Sequence changes in a nanobody directed at a DUF1905 domain-containing protein

The target was a DUF1905 domain-containing protein from Micrococcales.

Target sequence: MDLEVTGDIWYWRGPSPFHFVTVDDEGAEFLREIMREVTYGWGMIPVQARIGDTPYTTSLFPKNGGYIVPIKDAVRRAEELEDGDVVTISMTVTSSRWR

Starting nanobody, numbered sequentially along the chain: EVQLVESGGGLVQAGGSLRLFCAASGFTVSEDDMAWLRQAPGKRREWVALIAFFGMIGYADSVKDRFTISRDNAKNTVSLQMNSLKPEDTAIYFCARFADYYYDLWGQGTQVTVSS

Predicted structure:
Amino acid sequence: MDLEVTGDIWYWRGPSPFHFVTVDDEGAEFLREIMREVTYGWGMIPVQARIGDTPYTTSLFPKNGGYIVPIKDAVRRAEELEDGDVVTISMTVTSSRWR
Amino acid sequence: EVQLVESGGGLVQAGGSLRLFCAASGFTVSEDDMAWLRQAPGKRREWVALIAFFGMIGYADSVKDRFTISRDNAKNTVSLQMNSLKPEDTAIYFCARFADYYYDLWGQGTQVTVSS
């Protein structure tokens, strides 16, 4: 299952500050429909993601009725991204597995 | 070596409280998603609570408002405060790390038994 998200990078100053992109309404609706099949808890959805030439693993996190995509610092540095930049993130949803 | 060790389980009367601890070694708990899961006799393992590496927290509906997950970065531990315990909370509680699409590291578990 593939999803593409485009949006502005924004900064969250929460307990551990981090950078995110918000999934648009159509993408969020798709994710809510599949969530119970793929989540590993709290409605989080594991993905294999890619920005530019840099692949990474992450999870999509529920927020305000939608979803947000974390951008790991190493990926942000590798793709020379900054707060406010518009970025496109290609993703493949994976099933969570229990061991 | 990389490991998780749970402690703090025991026997408690319904309505009581317990605090579970999960000590991590070989990695830093604040860099990964950390979770508590539980398994009651004859049941599948179920997710209870999670703290994301960036600090967002989620709970299963069955424990929301009764349980609190927290992280102590100085001690490299994750804790689960369990209040208003019910017999249905009786289970082995596991601390786990979620990485690369899987819960890839588990503790041995700690037994919590809630008597009516």

All structures and binding outcomes described here were computed, and none was measured.

1. I57V/Y101T, in CDR2 and CDR3 respectively, was predicted to boost binding over the starting nanobody and became the current lead. The starting sequence could not be placed reliably on the target. In the new model, binder Val57 grazed target Trp42, and the backbone of binder Thr101 hydrogen-bonded to target Ser96. Both side chains were smaller, which may have eased the fit, but this design could not separate their effects.

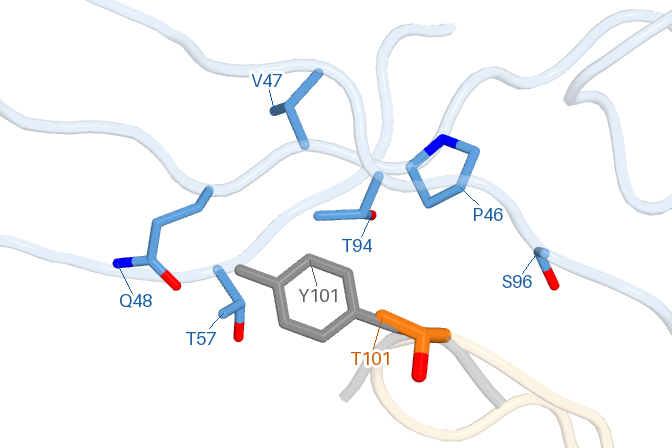
Y101T near target Pro46, Thr57 and Ser96, with the old side chain in gray, the new one in orange and target residues in blue. The close-ups each come from a single predicted structure, whose polar contacts are dashed; some don't hold up in repeat predictions, and the text doesn't count them.

2. With G58K in CDR2, predicted affinity fell sharply. Binder Gly58 had lain in marginal contact with target Trp42, and the lysine variant had no dependable binding mode. A long, charged side chain may have been hard to accommodate beside the indole ring.

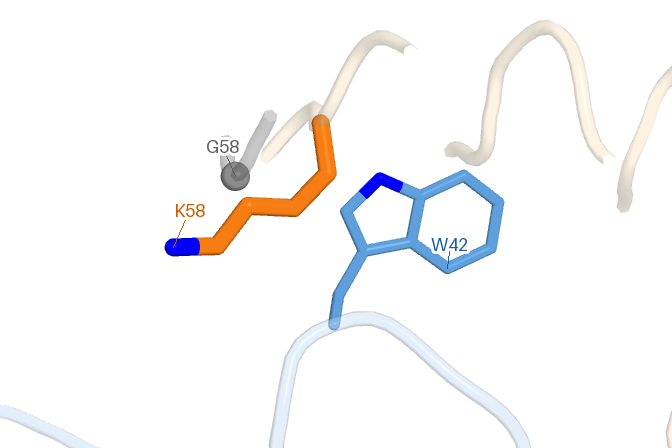
G58K beside target Trp42.

3. G58D, at the same position, was computed to be unfavorable. The slight contact with target Trp42 gave way to an uncertain placement. Since both charges fared poorly, the likelier cause was limited room or a need for glycine's backbone freedom.

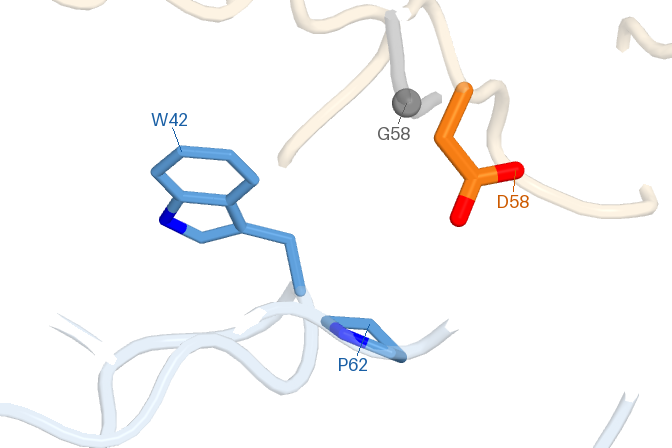
G58D with target Trp42 and Pro62.

4. The CDR3 change Y103F underperformed the current lead in silico. Binder Tyr103 had rested against target Tyr40 and Trp98 and hydrogen-bonded to the Tyr40 backbone. Phenylalanine kept the ring but lacked the hydroxyl, and the complex became uncertain, suggesting that the hydrogen bond helped anchor the loop.

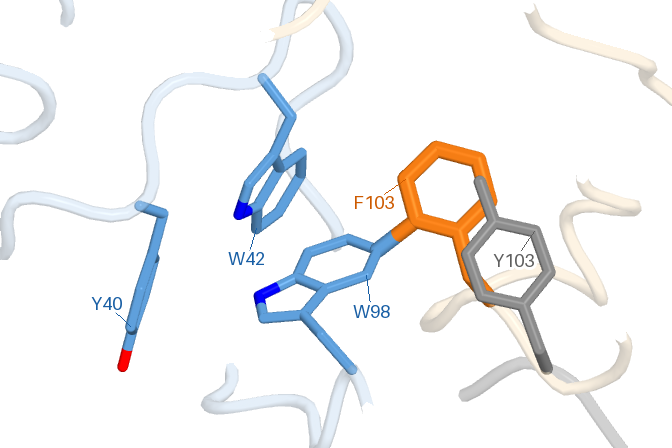
Y103F among target Tyr40, Trp42 and Trp98.

5. L50F/F98L, spanning CDR2 and CDR3, made the modelled interaction much weaker. Binder Leu50 had packed against target Trp42 and Met44, and binder Phe98 against target Tyr40. The variant could not be positioned with confidence. Crowding at position 50, loss of ring contact at 98, or both could have been responsible.

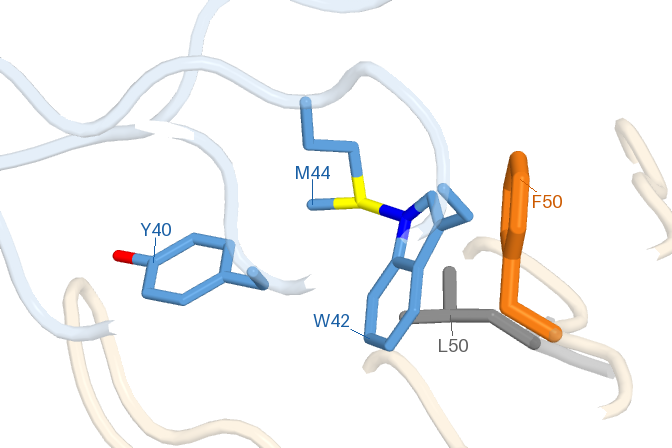
L50F with target Tyr40, Trp42 and Met44.

6. D33M in CDR1 was predicted to diminish binding greatly. Binder Asp33 had sat against target Phe61, whereas methionine yielded no reliable arrangement. Although methionine often pairs well with aromatic rings, it may have been too long for this site.

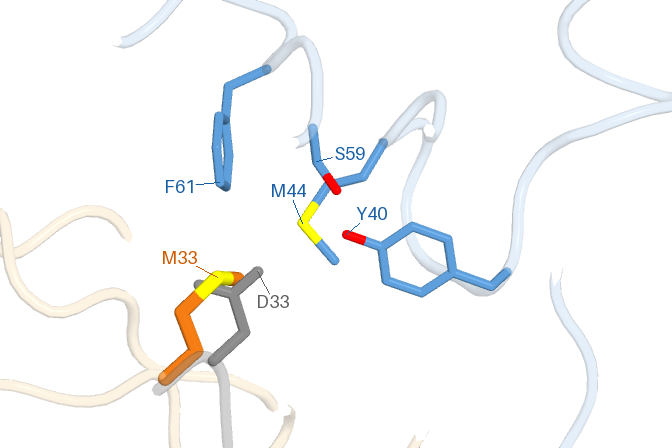
D33M near target Met44, Ser59 and Phe61.

7. Predicted affinity fell with D33P/V57T. The lead had contacted target Phe61 through Asp33 and, faintly, target Trp42 through Val57, but the variant's placement was unresolved. Proline restricts the backbone and threonine adds polarity, and either change could have carried the cost.

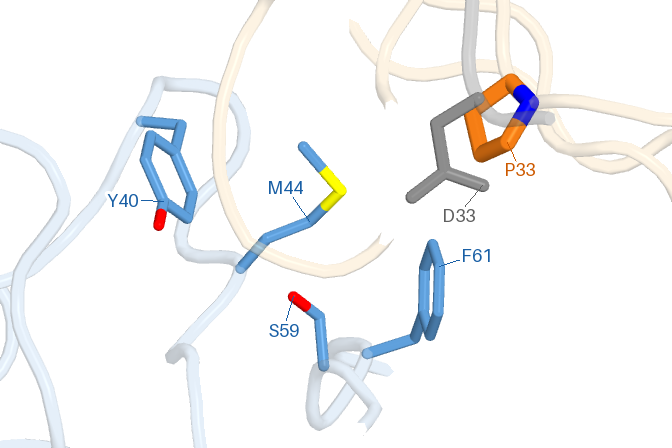
D33P near target Met44, Ser59 and Phe61.

8. For F54N in CDR2, the modelled interaction got weaker. Binder Phe54 had nestled against target Phe20 and Phe61, with a main-chain hydrogen bond to the backbone of target Ser16. No trustworthy complex emerged with asparagine, whose small polar amide was probably a poor match for this aromatic patch.

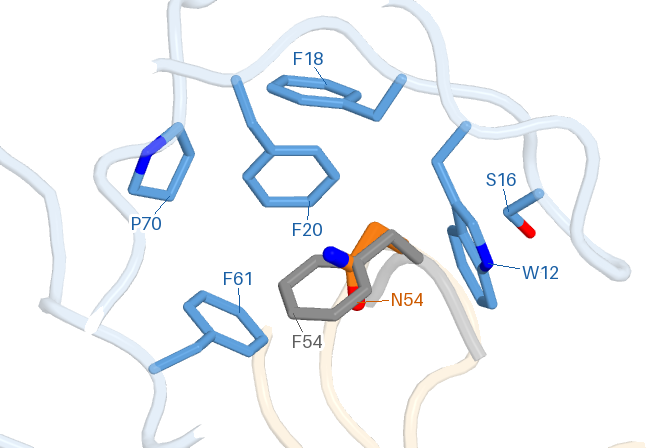
F54N with target Ser16, Phe20 and Phe61.

9. F54V/Y103E was computed to be unfavorable. It removed the binder rings that had met target Phe20 and Phe61 on one side and target Tyr40 and Trp98 on the other, and the binding mode became unclear. This design alone could not apportion the loss.

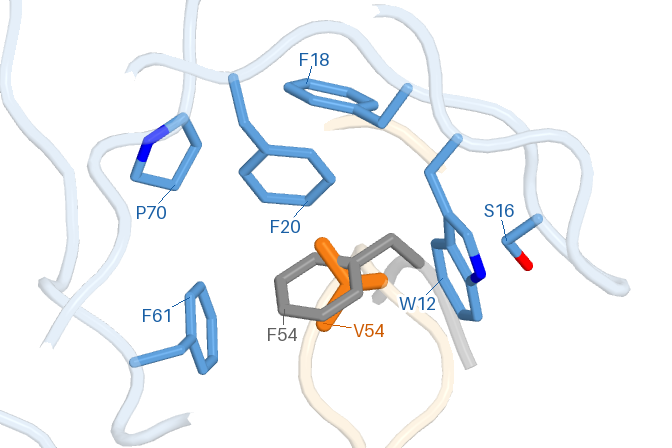
F54V with target Trp12, Phe20 and Phe61.

10. G55Y in CDR2 underperformed in silico. Binder Gly55 had only brushed target Pro15, and the tyrosine variant lacked a well-defined position. The large ring may have crowded the target loop or disturbed a CDR2 turn that depended on glycine.

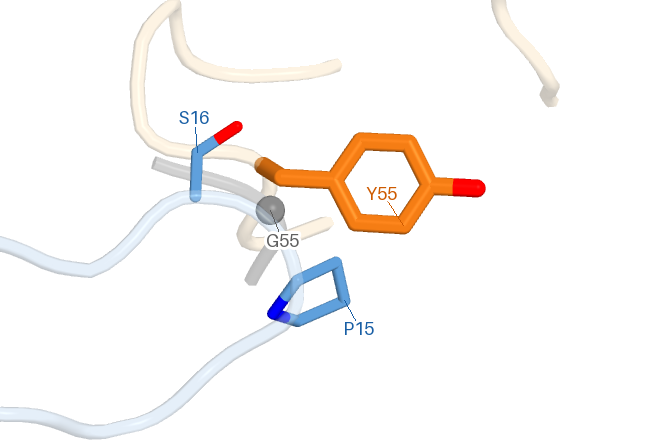
G55Y beside target Pro15 and Ser16.

11. Y102F in CDR3 left predicted affinity essentially unchanged, and the current lead was kept. Binder Tyr102 had skimmed target Ser96 and Arg97, while phenylalanine retained only the light contact with Ser96. The hydroxyl apparently contributed little in this arrangement, unlike that of its neighbor Tyr103.

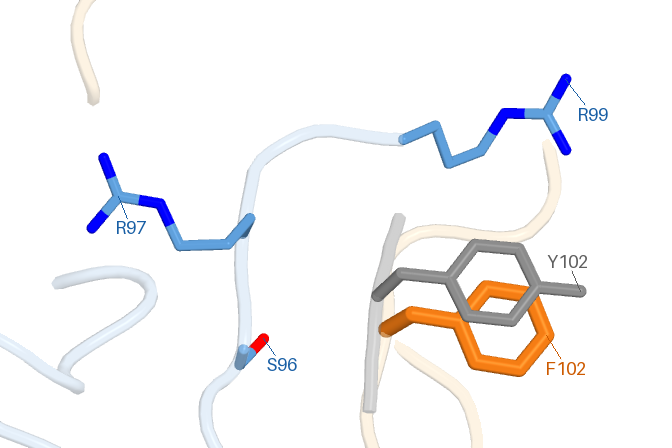
Y102F near target Ser96 and Arg97.

12. F98L on its own was predicted to diminish binding. Leucine could not offer the flat ring that binder Phe98 had laid against target Tyr40, and the complex was no longer well determined. The loss was smaller than in design 5, implying that L50F had added a penalty there.

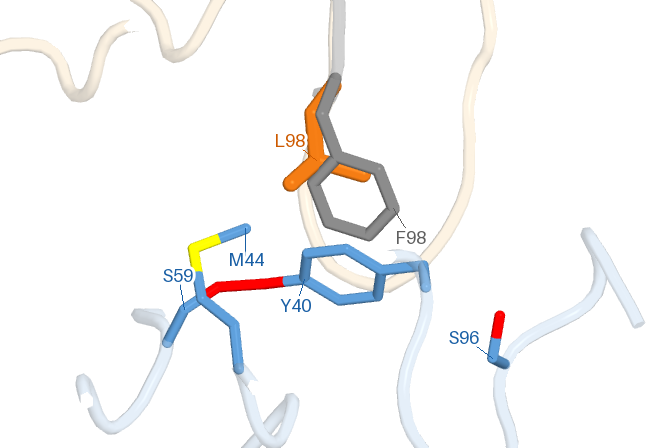
F98L with target Tyr40, Met44 and Ser59.

13. When Y103E was made alone, predicted affinity fell. The contacts of binder Tyr103 with target Tyr40 and Trp98 gave way to an unreliable model. Glutamate lacks the ring and, when charged, cannot donate a hydrogen bond to a backbone carbonyl. Together with design 4, this suggested a need for the whole tyrosine side chain.

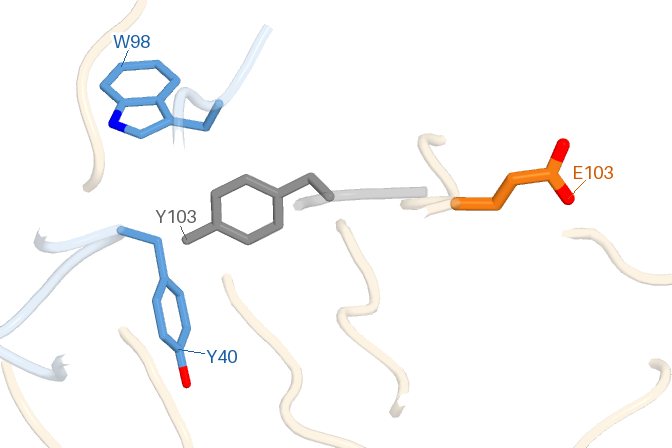
Y103E laid onto the earlier design's pose, with target Tyr40 and Trp98.

14. F54I was computed to be unfavorable. Isoleucine preserved the hydrophobic character of binder position 54, yet gave no convincing placement. Hydrophobicity alone therefore seemed insufficient, and target Phe20 and Phe61 probably favored the reach and flat face of an aromatic ring.

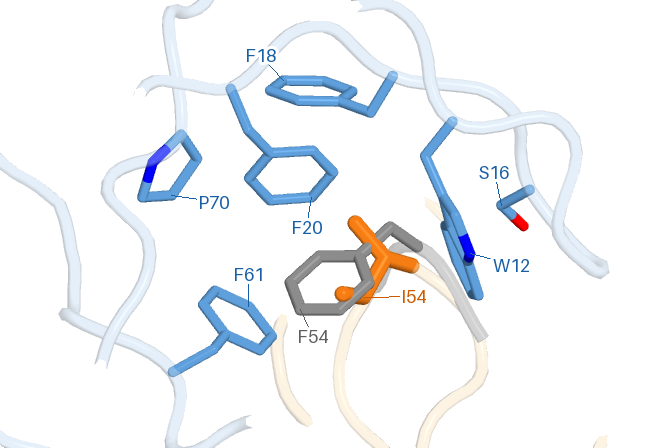
F54I with target Phe18, Phe20 and Phe61.

15. D33N outperformed the current lead in silico and replaced it. Binder Asn33 touched target Phe61 more lightly than aspartate had, but contacts appeared elsewhere. Binder Phe54 formed a backbone hydrogen bond to target Trp12, binder Phe98 reached target Met44, and binder Asp100 met target Thr58. Removing a charge beside an aromatic surface, while staying compact as methionine had not, may have let the loops settle.

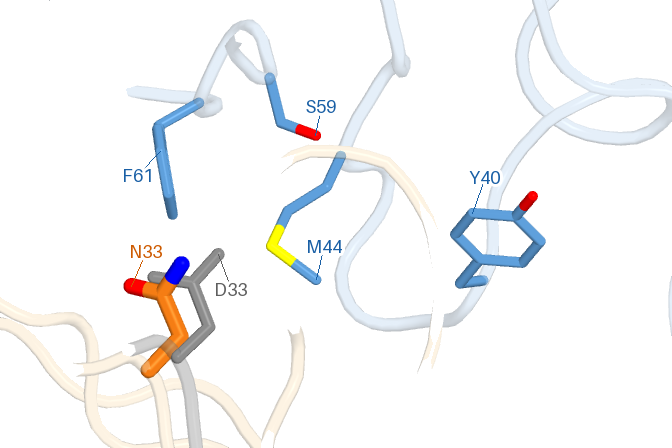
D33N near target Met44, Ser59 and Phe61.

16. F98L, now in the Asn33 background, made the modelled interaction weaker. Leucine packed against target Tyr40 and Met44, as phenylalanine had, but the neighboring residues shifted. Binder Asp100 gained a backbone hydrogen bond to target Tyr40 and lost contact with target Thr58. Binder Thr101 lost its backbone hydrogen bond to Tyr40, and binder Tyr102 its packing on that residue. The cost seemed to lie in how CDR3 was seated.

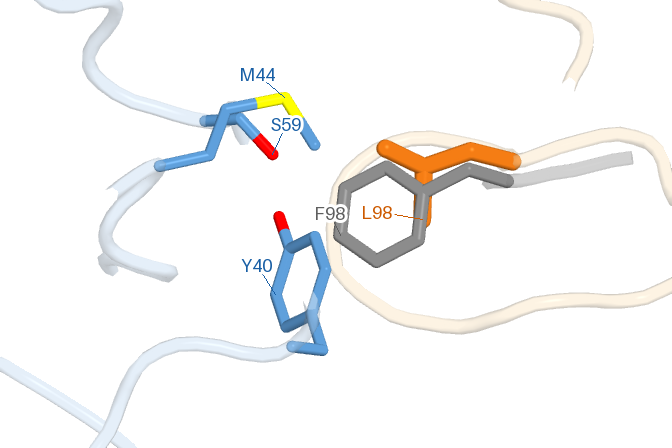
F98L with target Tyr40, Met44 and Ser59.

17. The reversion T101Y lowered predicted affinity steeply. Like threonine, binder Tyr101 made a backbone hydrogen bond to target Tyr40 and packed against target Pro46, and it also reached target Thr57. These contacts did not explain the loss, although the bulky ring may have strained the fit. The result suggested that Y101T had contributed to the gain in design 1.

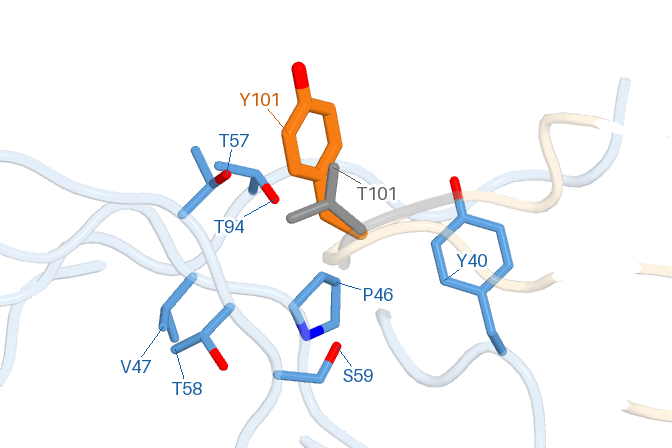
T101Y among target Tyr40, Pro46 and Thr57.

18. F98S was predicted to boost binding greatly and became the current lead. Binder Ser98 exchanged the packing on target Tyr40 and Met44 for a hydrogen bond to Tyr40. Binder Phe53 gained contact with target Phe20, and binder Thr101 with target Thr57 and Thr58. In return, Thr101 gave up its backbone hydrogen bond to Tyr40, and binder Asp100 lost its hydrogen bond to Thr57 and its contact with Thr58. Serine may have freed space while supplying a polar bond, whereas leucine had given up the ring without providing such a bond.

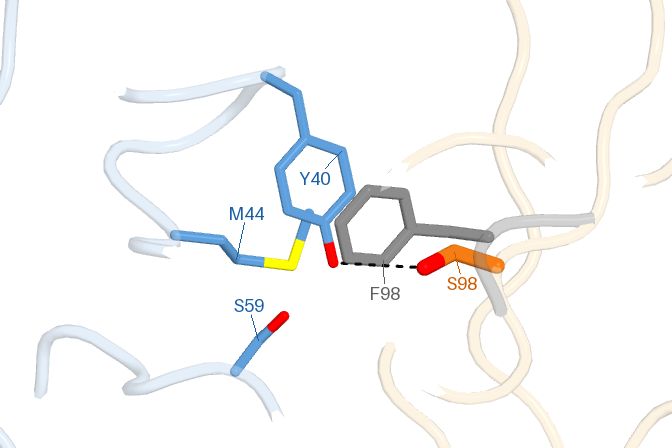
F98S with target Tyr40, Met44 and Ser59.

Design 18 was the best overall, carrying D33N/I57V/F98S/Y101T. Its predicted binding was far stronger than that of the starting nanobody, and its interface was modelled with confidence.

Final nanobody: EVQLVESGGGLVQAGGSLRLFCAASGFTVSEDNMAWLRQAPGKRREWVALIAFFGMVGYADSVKDRFTISRDNAKNTVSLQMNSLKPEDTAIYFCARSADTYYDLWGQGTQVTVSS

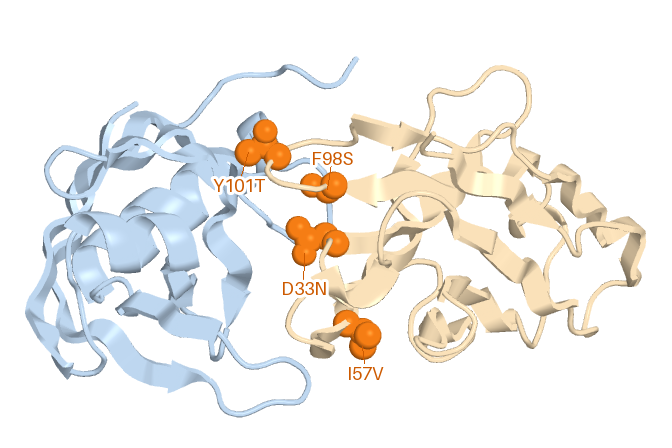
The final complex, with the target in pale blue, the binder in pale orange and the side chains that differ from the start as orange spheres.

The predictions favored a binder that covered the target's aromatic surfaces with hydrophobic side chains. Binder Phe53 and Phe54 shared target Phe20 and Phe61, with Phe53 extending to Phe18 and Pro70, and Phe54 to Trp12 and Ile68. Their backbones hydrogen-bonded to target Ser16 and Trp12, respectively. Binder Trp47, Leu50, Ala52 and Met56 gathered around target Trp42. From the framework, Leu37 met target Trp98 and Arg71 hydrogen-bonded to target Ser16. Of these binder positions, only 54 was changed in isolation, and it preferred its aromatic ring.

In CDR3, the predictions favored a small hydrogen-bonding residue at 98, facing target Tyr40, and a compact threonine at 101, against target Pro46, Thr57 and Thr58. Position 103 called for tyrosine, with its ring against target Tyr40 and Trp98 and a hydrogen bond to the Tyr40 backbone. Binder Asp100 formed a salt bridge with target Lys72. Binder Tyr102 packed against target Tyr40, Pro46 and Ser96 and hydrogen-bonded to the backbone of target Ser95, so its earlier tolerance of phenylalanine may not carry over. In CDR1, position 33 did best with a short, neutral amide beside target Phe61.

The predictions argued against replacing binder Gly55 or Gly58 with bulky or charged residues, removing the ring at 54, or stripping the hydroxyl or ring from 103. They also disfavored methionine at 33, leucine at 98, tyrosine at 101 and probably phenylalanine at 50.